# Nanobody mutations at the surface of a Dabb family protein

The surface this nanobody covers is mostly helical, with hydrophobic side chains set among charged ones. It belongs to a Dabb family protein from Clostridioides mangenotii. All structures and binding effects here are computed, and would need experiments to confirm them.

Target sequence: MLSVNINARGGTMVRHVVFWNFDEKASTEEKFISSKKIKVDLENLGKIVNGVIEIKVSINPLSSSNVDIMLDSLFESEEDLINYQNHPEHKKIGEYVKSLMCSRKCFDSKE

Starting nanobody sequence: QVQLVETGGGLVQPGGSLRLSCTASGFTFRFYDMNWVRQAPGKGLEWLSLIDGFRGYTSYADSVKGRFTISRDNAKNTLYLQMNSLQPDDTAVYFCARGIEGVFLRGVSGLDHWGQGTQVTVSS

Predicted starting complex, target first:
């Protein structure tokens, strides 16, 4: 069975990694509660949208980290990533995240 | 003990306005999304709106968007619903409900504690 460069639909898999930092106003409690909400919502949406191979939101950074939240996700194709991002529920989560964060960095790559 | 107590219901004419209040106790109010839900006679539960506790982010059901406004005062542990342009089909029992901790769900399945409700009747 082919694994990394070919999926069941014949497209090239893509990895989508996003890093966020909270703005300076965020309290410890706000960071904790909001991080859990972001993790739960994004991971649950990934379970119901086609073409999502895996999604993991990491919310417990070590002190050596300079970012607060990492999304690490794998999609069957670039089209599937675009479909996930355009899902109405994803857009609502995105607006919520945007209200909390001062920075976003993204790295998308072919697998 | 989590308690939610709704007030402000009553009889109003079509086109009128009402403001509902919900007083919360027994938990750290600002940590939880707060919601309004209604149940019209003979109907199921209809989720209406939520507001988060930190930045005041709101979401609304299409049926009330533009007419209803959710707000909260964390210092007073109070949730509000301003209802404008009321019509007879807005007649229902209105419930205040607390969101499940750490979950940002729109809908009744994301609610873990409910008030007893307040009756709103829109009638000539």
């Amino acid at each position: 069975m082919l694994s990394v460069n070919i999926n069941a639909r014949g497209g090239t898999m893509v990895r989508h990694v996003v890093f966020w930092n909270f703005d300076e106003k965020a309290s410890t409690e706000e960071k904790f509660i909001s991080s859990k909400k972001i993790k739960v919502d994004l991971e649950n949406l990934g379970k119901i949208v086609n073409g999502v191979i895996e999604i993991k939101v990491s919310i417990n950074p070590l002190s050596s980290s300079n970012v607060d939240i990492m999304l690490d996700s794998l999609f069957e194709s670039e089209e599937d990533l675009i479909n996930y991002q355009n899902h109405p529920e994803h857009k609502k989560i995105g607006e919520y995240v945007k209200s909390l964060m001062c920075s976003r960095k993204c790295f998308d790559s072919k697998e | 003990q989590v308690q939610l107590v709704e007030t402000g219901g009553g009889l109003v004419q079509p086109g009128g306005s009402l403001r509902l209040s919900c007083t919360a106790s027994g938990f750290t109010f600002r940590f939880y999304d707060m919601n309004w839900v209604r149940q019209a006679p003979g109907k199921g539960l209809e989720w209406l709106s939520l507001i988060d506790g930190f930045r005041g982010y709101t979401s609304y059901a299409d049926s009330v968007k533009g007419r209803f406004t959710i707000s909260r005062d964390n210092a007073k542990n109070t949730l509000y619903l301003q209802m404008n342009s009321l019509q007879p089909d807005d007649t229902a029992v209105y419930f205040c409900a607390r969101g499940i901790e750490g979950v940002f769900l729109r809908g009744v399945s994301g609610l873990d504690h409910w008030g007893q409700g307040t009756q709103v009747t829109v009638s000539s």

Every mutation is in the binder. Each mutant is made from and compared with the parent sequence, meaning the best design so far.

## F31L+F54Y

Q: In CDR1, F31 rests against target E29 and I33, while F54 in CDR2 meets target E30 and I33. What's the likely effect of F31L+F54Y?

A: Likely a large loss in binding, with no reliable placement on the target. Leucine removes an aromatic ring and tyrosine adds a hydroxyl. Either could disturb the fit around target I33.

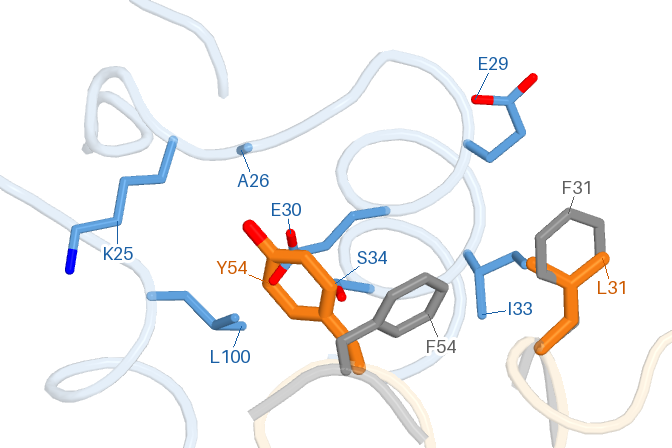
F31L+F54Y overlaid on the parent pose near target E29, E30 and I33, with old side chains gray, new ones orange and target residues blue. Throughout, dashed lines are the polar contacts of just the one model drawn; some don't hold up in repeat predictions, and the text doesn't count them.

## F31M

Q: The F31 ring lies against target E29 and I33. Compared with the parent sequence, does F31M improve predicted binding?

A: No, predicted binding declines, and the mutant's position is uncertain. Methionine is also hydrophobic, so the flat, rigid shape of phenylalanine probably matters here.

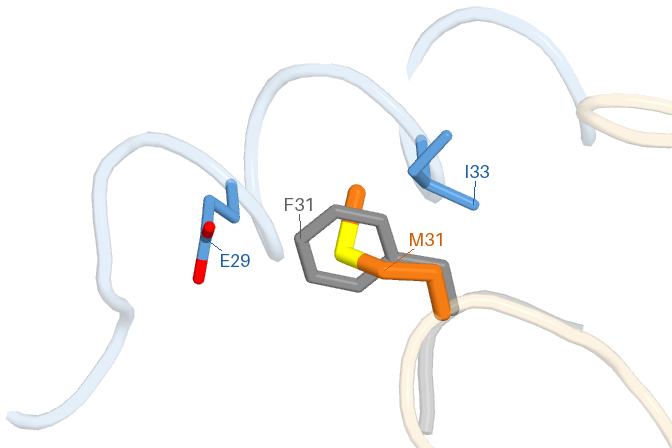
F31M beside target E29 and I33.

## Y57H

Q: Y57 in CDR2 leans on target Y96. Is Y57H predicted to retain less affinity than the parent sequence?

A: No, it is predicted to hold more, and Y57H is carried forward. H57 touches target E95 as well as Y96. Elsewhere, salt bridges appear from binder D52 to target K37 and from binder R106 to target D41. A ring without tyrosine's projecting hydroxyl may settle better against this helix.

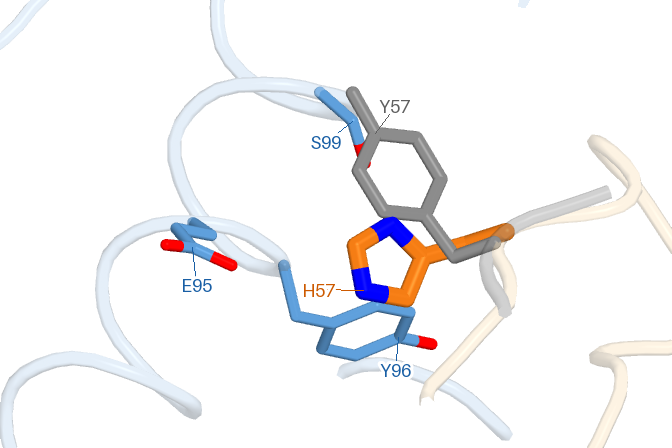
Y57H beside target E95, Y96 and S99.

## F54R

Q: Binder F54 now covers target E29, E30 and I33. What's the likely effect of F54R?

A: Likely a steep drop in binding, and no dependable complex emerges. The nearby glutamates might seem to invite arginine, but their side-chain carbons and target I33 appear to form a platform better suited to a nonpolar ring.

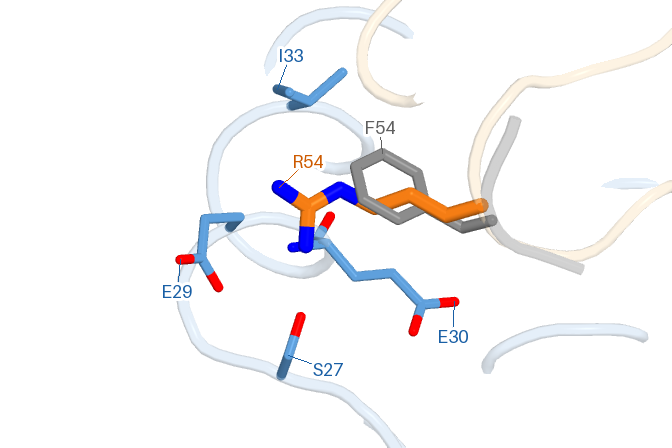
F54R overlaid on the parent pose near target E29, E30 and I33.

## R55W+R106D

Q: R55 in CDR2 forms salt bridges with target D23 and E30, touches L100 and hydrogen-bonds to the S99 backbone. R106 in CDR3 pairs with target D41 and E89 and lies against K92. Does R55W+R106D improve predicted binding over the parent sequence?

A: No, predicted binding falls sharply, leaving the new contacts unresolved. Tryptophan cannot form salt bridges, and aspartate brings negative charge toward acidic partners. Either change could be responsible.

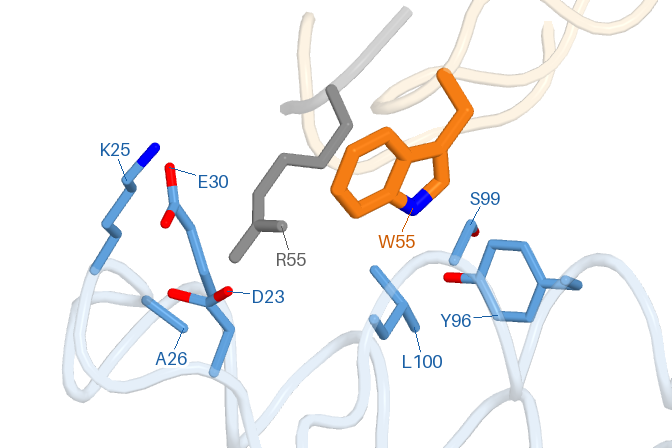
R55W among target D23, E30, S99 and L100.

## E101L

Q: E101 in CDR3 only grazes target I33 and K36. Is E101L expected to retain less affinity than the parent sequence?

A: No, it is expected to hold far more, so E101L joins Y57H in the parent sequence. L101 packs against target I33, which binder F31 and F54 also contact. Leucine probably extends this hydrophobic cluster and avoids the cost of stripping water from a carboxylate that has no salt bridge.

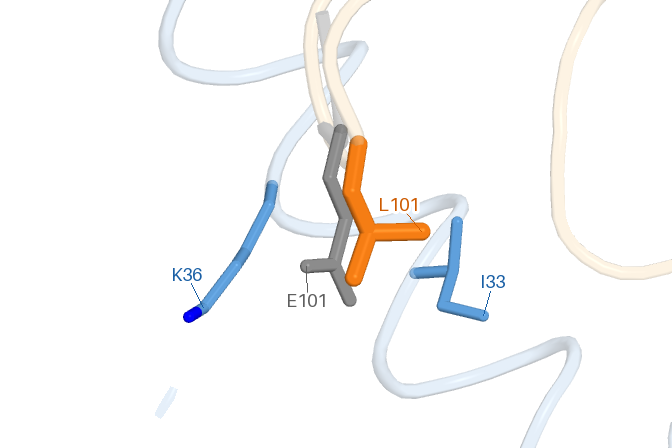
E101L beside target I33 and K36.

## R106D

Q: Binder R106 bridges to target D41 and E89 while lying against the like-charged K92. What's the likely effect of R106D alone?

A: Likely a loss in binding. D106 gains a salt bridge with target K92 but gives up the arginine's bridges and sits near negative E89. Binder F104 picks up target I93, while binder D52 loses its bridge to target K37. Repulsion from the acidic patch may outweigh the new pairing.

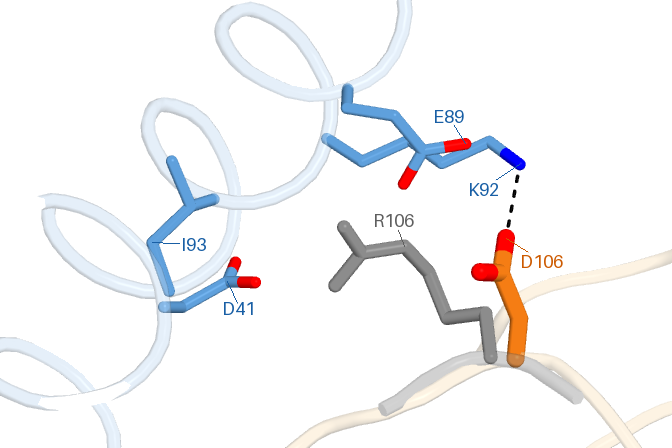
R106D among target D41, E89, K92 and I93.

## D33N

Q: D33 in CDR1 makes a salt bridge with target K37. Does D33N improve on the modelled binding of the parent sequence?

A: No, modelled binding is much weaker, and the nanobody cannot be placed with confidence. Asparagine is about the size of aspartate but neutral, which suggests that the charge itself is needed opposite the lysine.

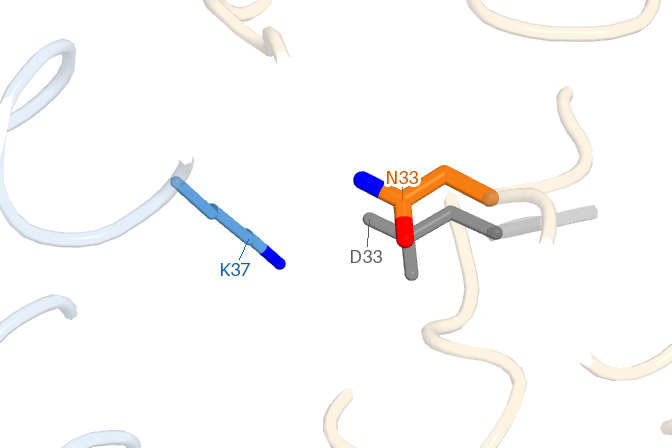
D33N beside target K37.

## R55K+G102E

Q: Binder R55 engages target D23, E30, S99 and L100, close to positive K25. G102 in CDR3 shares a backbone-to-backbone hydrogen bond with target K37. Does R55K+G102E retain less predicted affinity than the parent sequence?

A: Yes, far less is predicted, and the binding geometry is unclear. Lysine keeps the charge but lacks arginine's broad hydrogen-bonding group, while glutamate may crowd the space beside the glycine backbone. Their effects cannot be separated here.

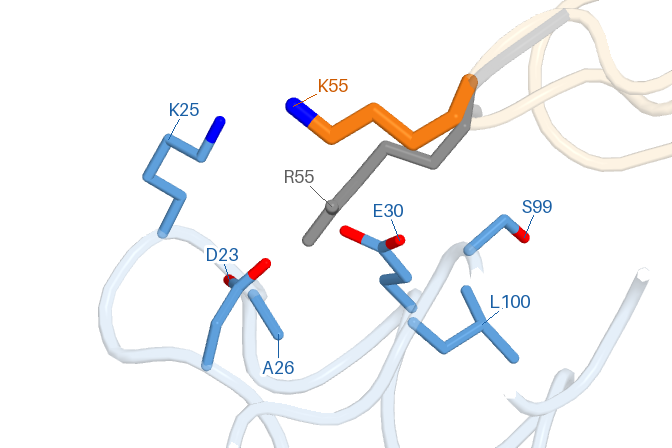
R55K overlaid on the parent pose near target D23, K25, E30 and S99.

## H57F+R106K

Q: Binder H57 contacts target E95 and Y96, and binder R106 pairs with target D41 and E89 next to K92. What's the likely effect of H57F+R106K?

A: Likely a gain in binding, and both mutations are kept alongside E101L. F57 has the same partners as histidine, whereas K106 loses the salt bridges and merely brushes target N44. Binder F104 and L105 gain packing against target I93 and K92 respectively, though binder D52 no longer bridges to target K37.

A more hydrophobic ring or a resettled CDR3 could explain the gain, so neither mutation earns the credit alone. The salt bridges at position 106 appear dispensable in this setting.

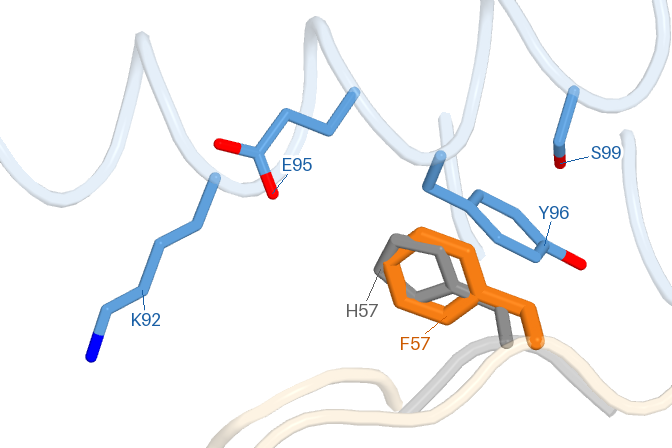
H57F beside target K92, E95, Y96 and S99.

## F104R

Q: F104 in CDR3 nestles among target K37, I93 and Y96. Compared with the new parent sequence, does F104R improve predicted binding?

A: No, predicted binding declines severely, with no trustworthy bound arrangement. Arginine probably sacrifices nonpolar packing across the helices while bringing positive charge close to target K37.

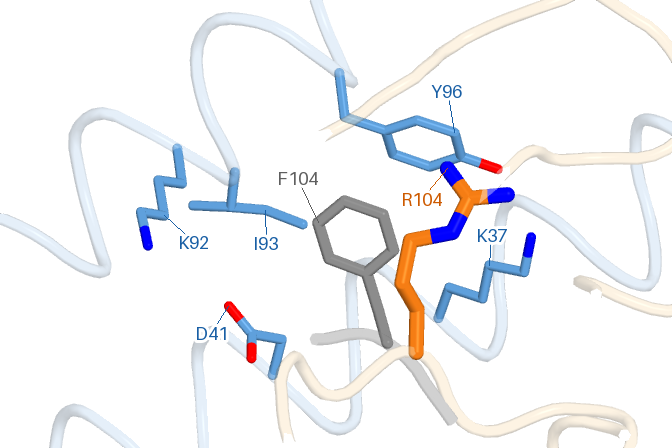
F104R overlaid on the parent pose near target K37, I93 and Y96.

## D33A+F57G

Q: Binder D33 pairs with target K37, and binder F57 rests on target E95 and Y96. Is D33A+F57G expected to retain less affinity than the parent sequence?

A: Yes, it is expected to retain much less, and its contacts cannot be assigned. Alanine removes the charge, as D33N does, and glycine removes the whole ring. The lost charge might suffice, so the cost of F57G remains unknown.

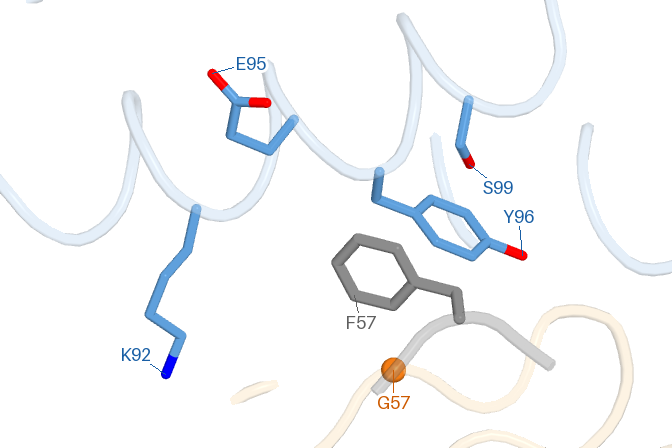
F57G beside target E95, Y96 and S99.

## G102Y+F104V

Q: Binder G102 now lightly touches target I33, K36, K37 and V40, while binder F104 sits against target K37, I93 and Y96. What's the likely effect of G102Y+F104V?

A: Likely a large loss in binding. Y102 packs against target F32, I33 and K36, but V104 keeps only K37. Binder R30 gains a salt bridge to target E29, and binder R55 gains packing on target D23 while losing L100 and the S99 hydrogen bond. The added contacts apparently fail to repay those lost, though either mutation could drive the decline.

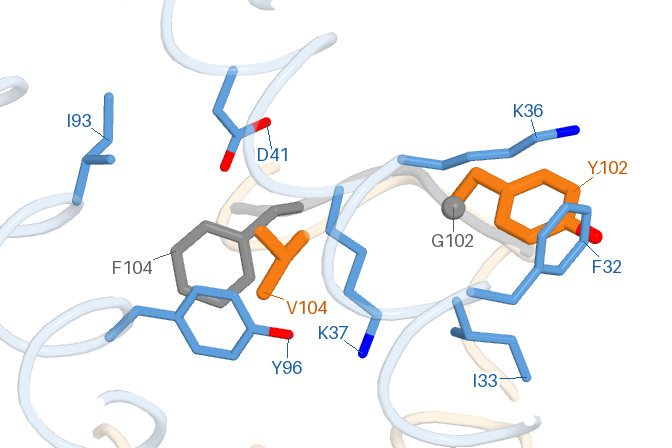
G102Y+F104V among target F32, I33, K36, K37, I93 and Y96.

## F104I

Q: The F104 ring spans target K37, I93 and Y96. Does F104I improve computed binding relative to the parent sequence?

A: No, computed binding declines. I104 touches target K37, D41 and Y96, and binder L105 takes up the contact with target I93. Isoleucine costs less than arginine, probably because it stays nonpolar, but it seems unable to match the ring's broad face.

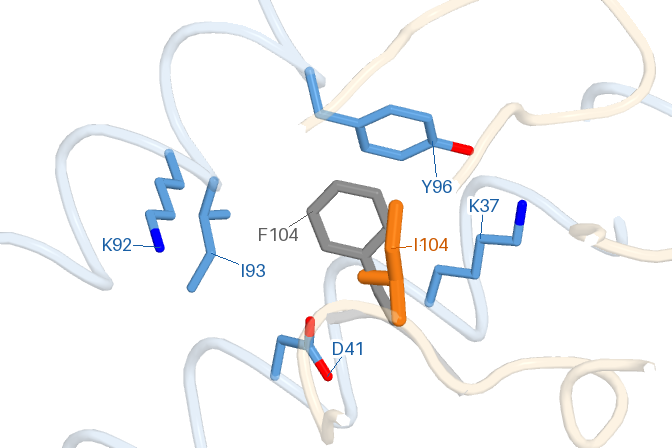
F104I among target K37, D41, I93 and Y96.

## F31L+F54H

Q: Binder F31 and F54 both contact target E29 and I33, with F54 also reaching E30. Does F31L+F54H retain less predicted affinity than the parent sequence?

A: Yes, predicted affinity is far lower, and no convincing complex forms in the model. As with F31L+F54Y, one ring is removed and the other becomes more polar, plausibly loosening the cluster around target I33. Neither change is tested alone.

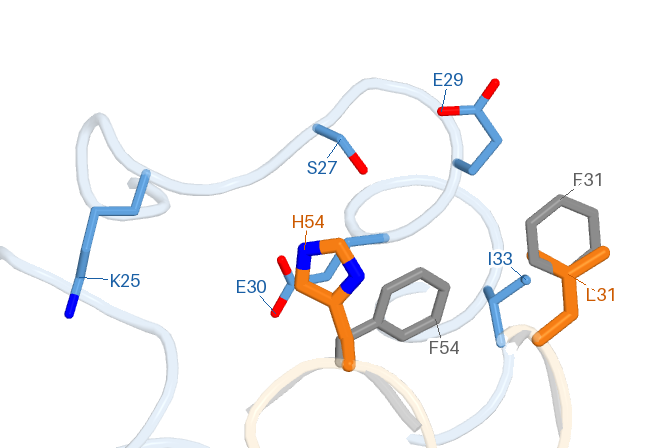
F31L+F54H overlaid on the parent pose near target E29, E30 and I33.

## F54S+R55H

Q: Binder F54 lies over target E29, E30 and I33. Its neighbour R55 bridges to target D23 and E30 and also contacts K25, S99 and L100. What's the likely effect of F54S+R55H?

A: Likely a major loss in binding, with the nanobody's orientation in doubt. Serine offers little packing surface, and histidine is shorter than arginine and mostly uncharged. CDR2 may therefore lose both nonpolar and ionic contacts.

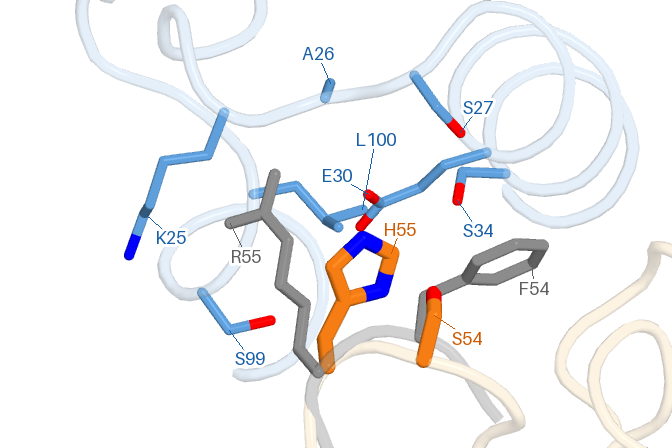
F54S+R55H overlaid on the parent pose near target K25, E30, S99 and L100.

## F54N

Q: Binder F54 presses against target E29, E30 and I33. Compared with the parent sequence, does F54N improve predicted binding?

A: No, predicted binding drops greatly, and the new contacts are uncertain. With binder R55 unchanged, a small polar replacement for the ring is costly by itself. Together with F54R, this points to a need for nonpolar surface here.

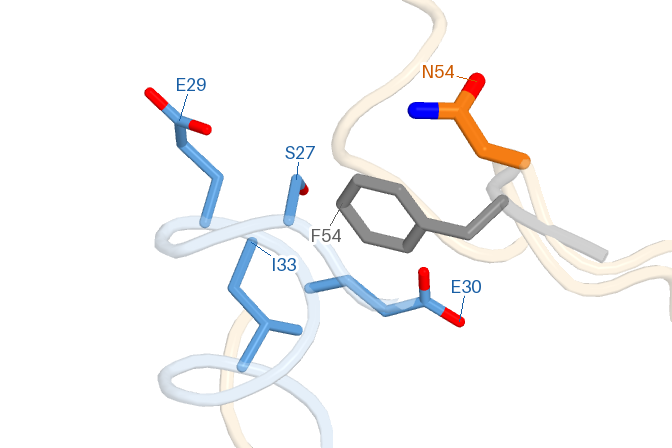
F54N overlaid on the parent pose near target S27, E29, E30 and I33.

## What this target wants from a binder

The best design overall is Y57F+E101L+R106K relative to the start. It has a confidently modelled interface and far better predicted binding than the starting nanobody.

Final sequence: QVQLVETGGGLVQPGGSLRLSCTASGFTFRFYDMNWVRQAPGKGLEWLSLIDGFRGFTSYADSVKGRFTISRDNAKNTLYLQMNSLQPDDTAVYFCARGILGVFLKGVSGLDHWGQGTQVTVSS

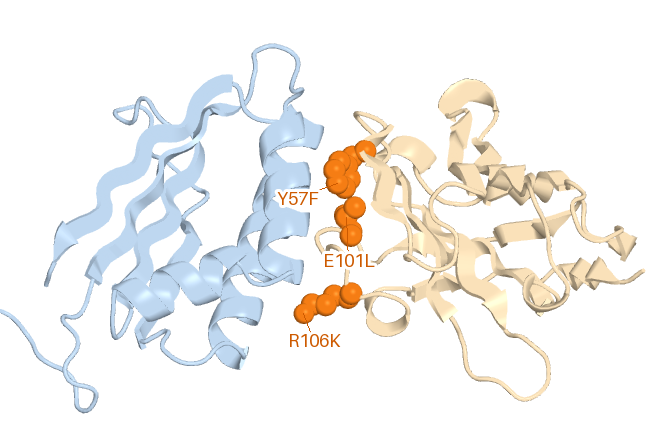
The whole final complex, with the target pale blue, the binder pale orange and the side chains of Y57F+E101L+R106K as orange spheres.

The predictions favor hydrophobic cover over target I33, supplied by phenylalanines at binder positions 31 and 54 and leucine at 101. Around target Y96 they favor phenylalanine at binder position 104, which also reaches target K37 and I93, and a ring at 57. There, histidine outperforms tyrosine, and phenylalanine does better still when paired with R106K.

The favored charges are binder D33 opposite target K37 and binder R55 opposite target D23 and E30, although R55 is only ever replaced alongside another mutation. Binder position 106 can apparently do without salt bridges, but aspartate is disfavored there.

The predictions argue against neutralizing binder D33, putting polar or charged side chains at 54, and trading the rings at 31 or 104 for nonaromatic ones. Glycine is the cautious choice at 102, since both double mutants that replace it are predicted to bind far more weakly.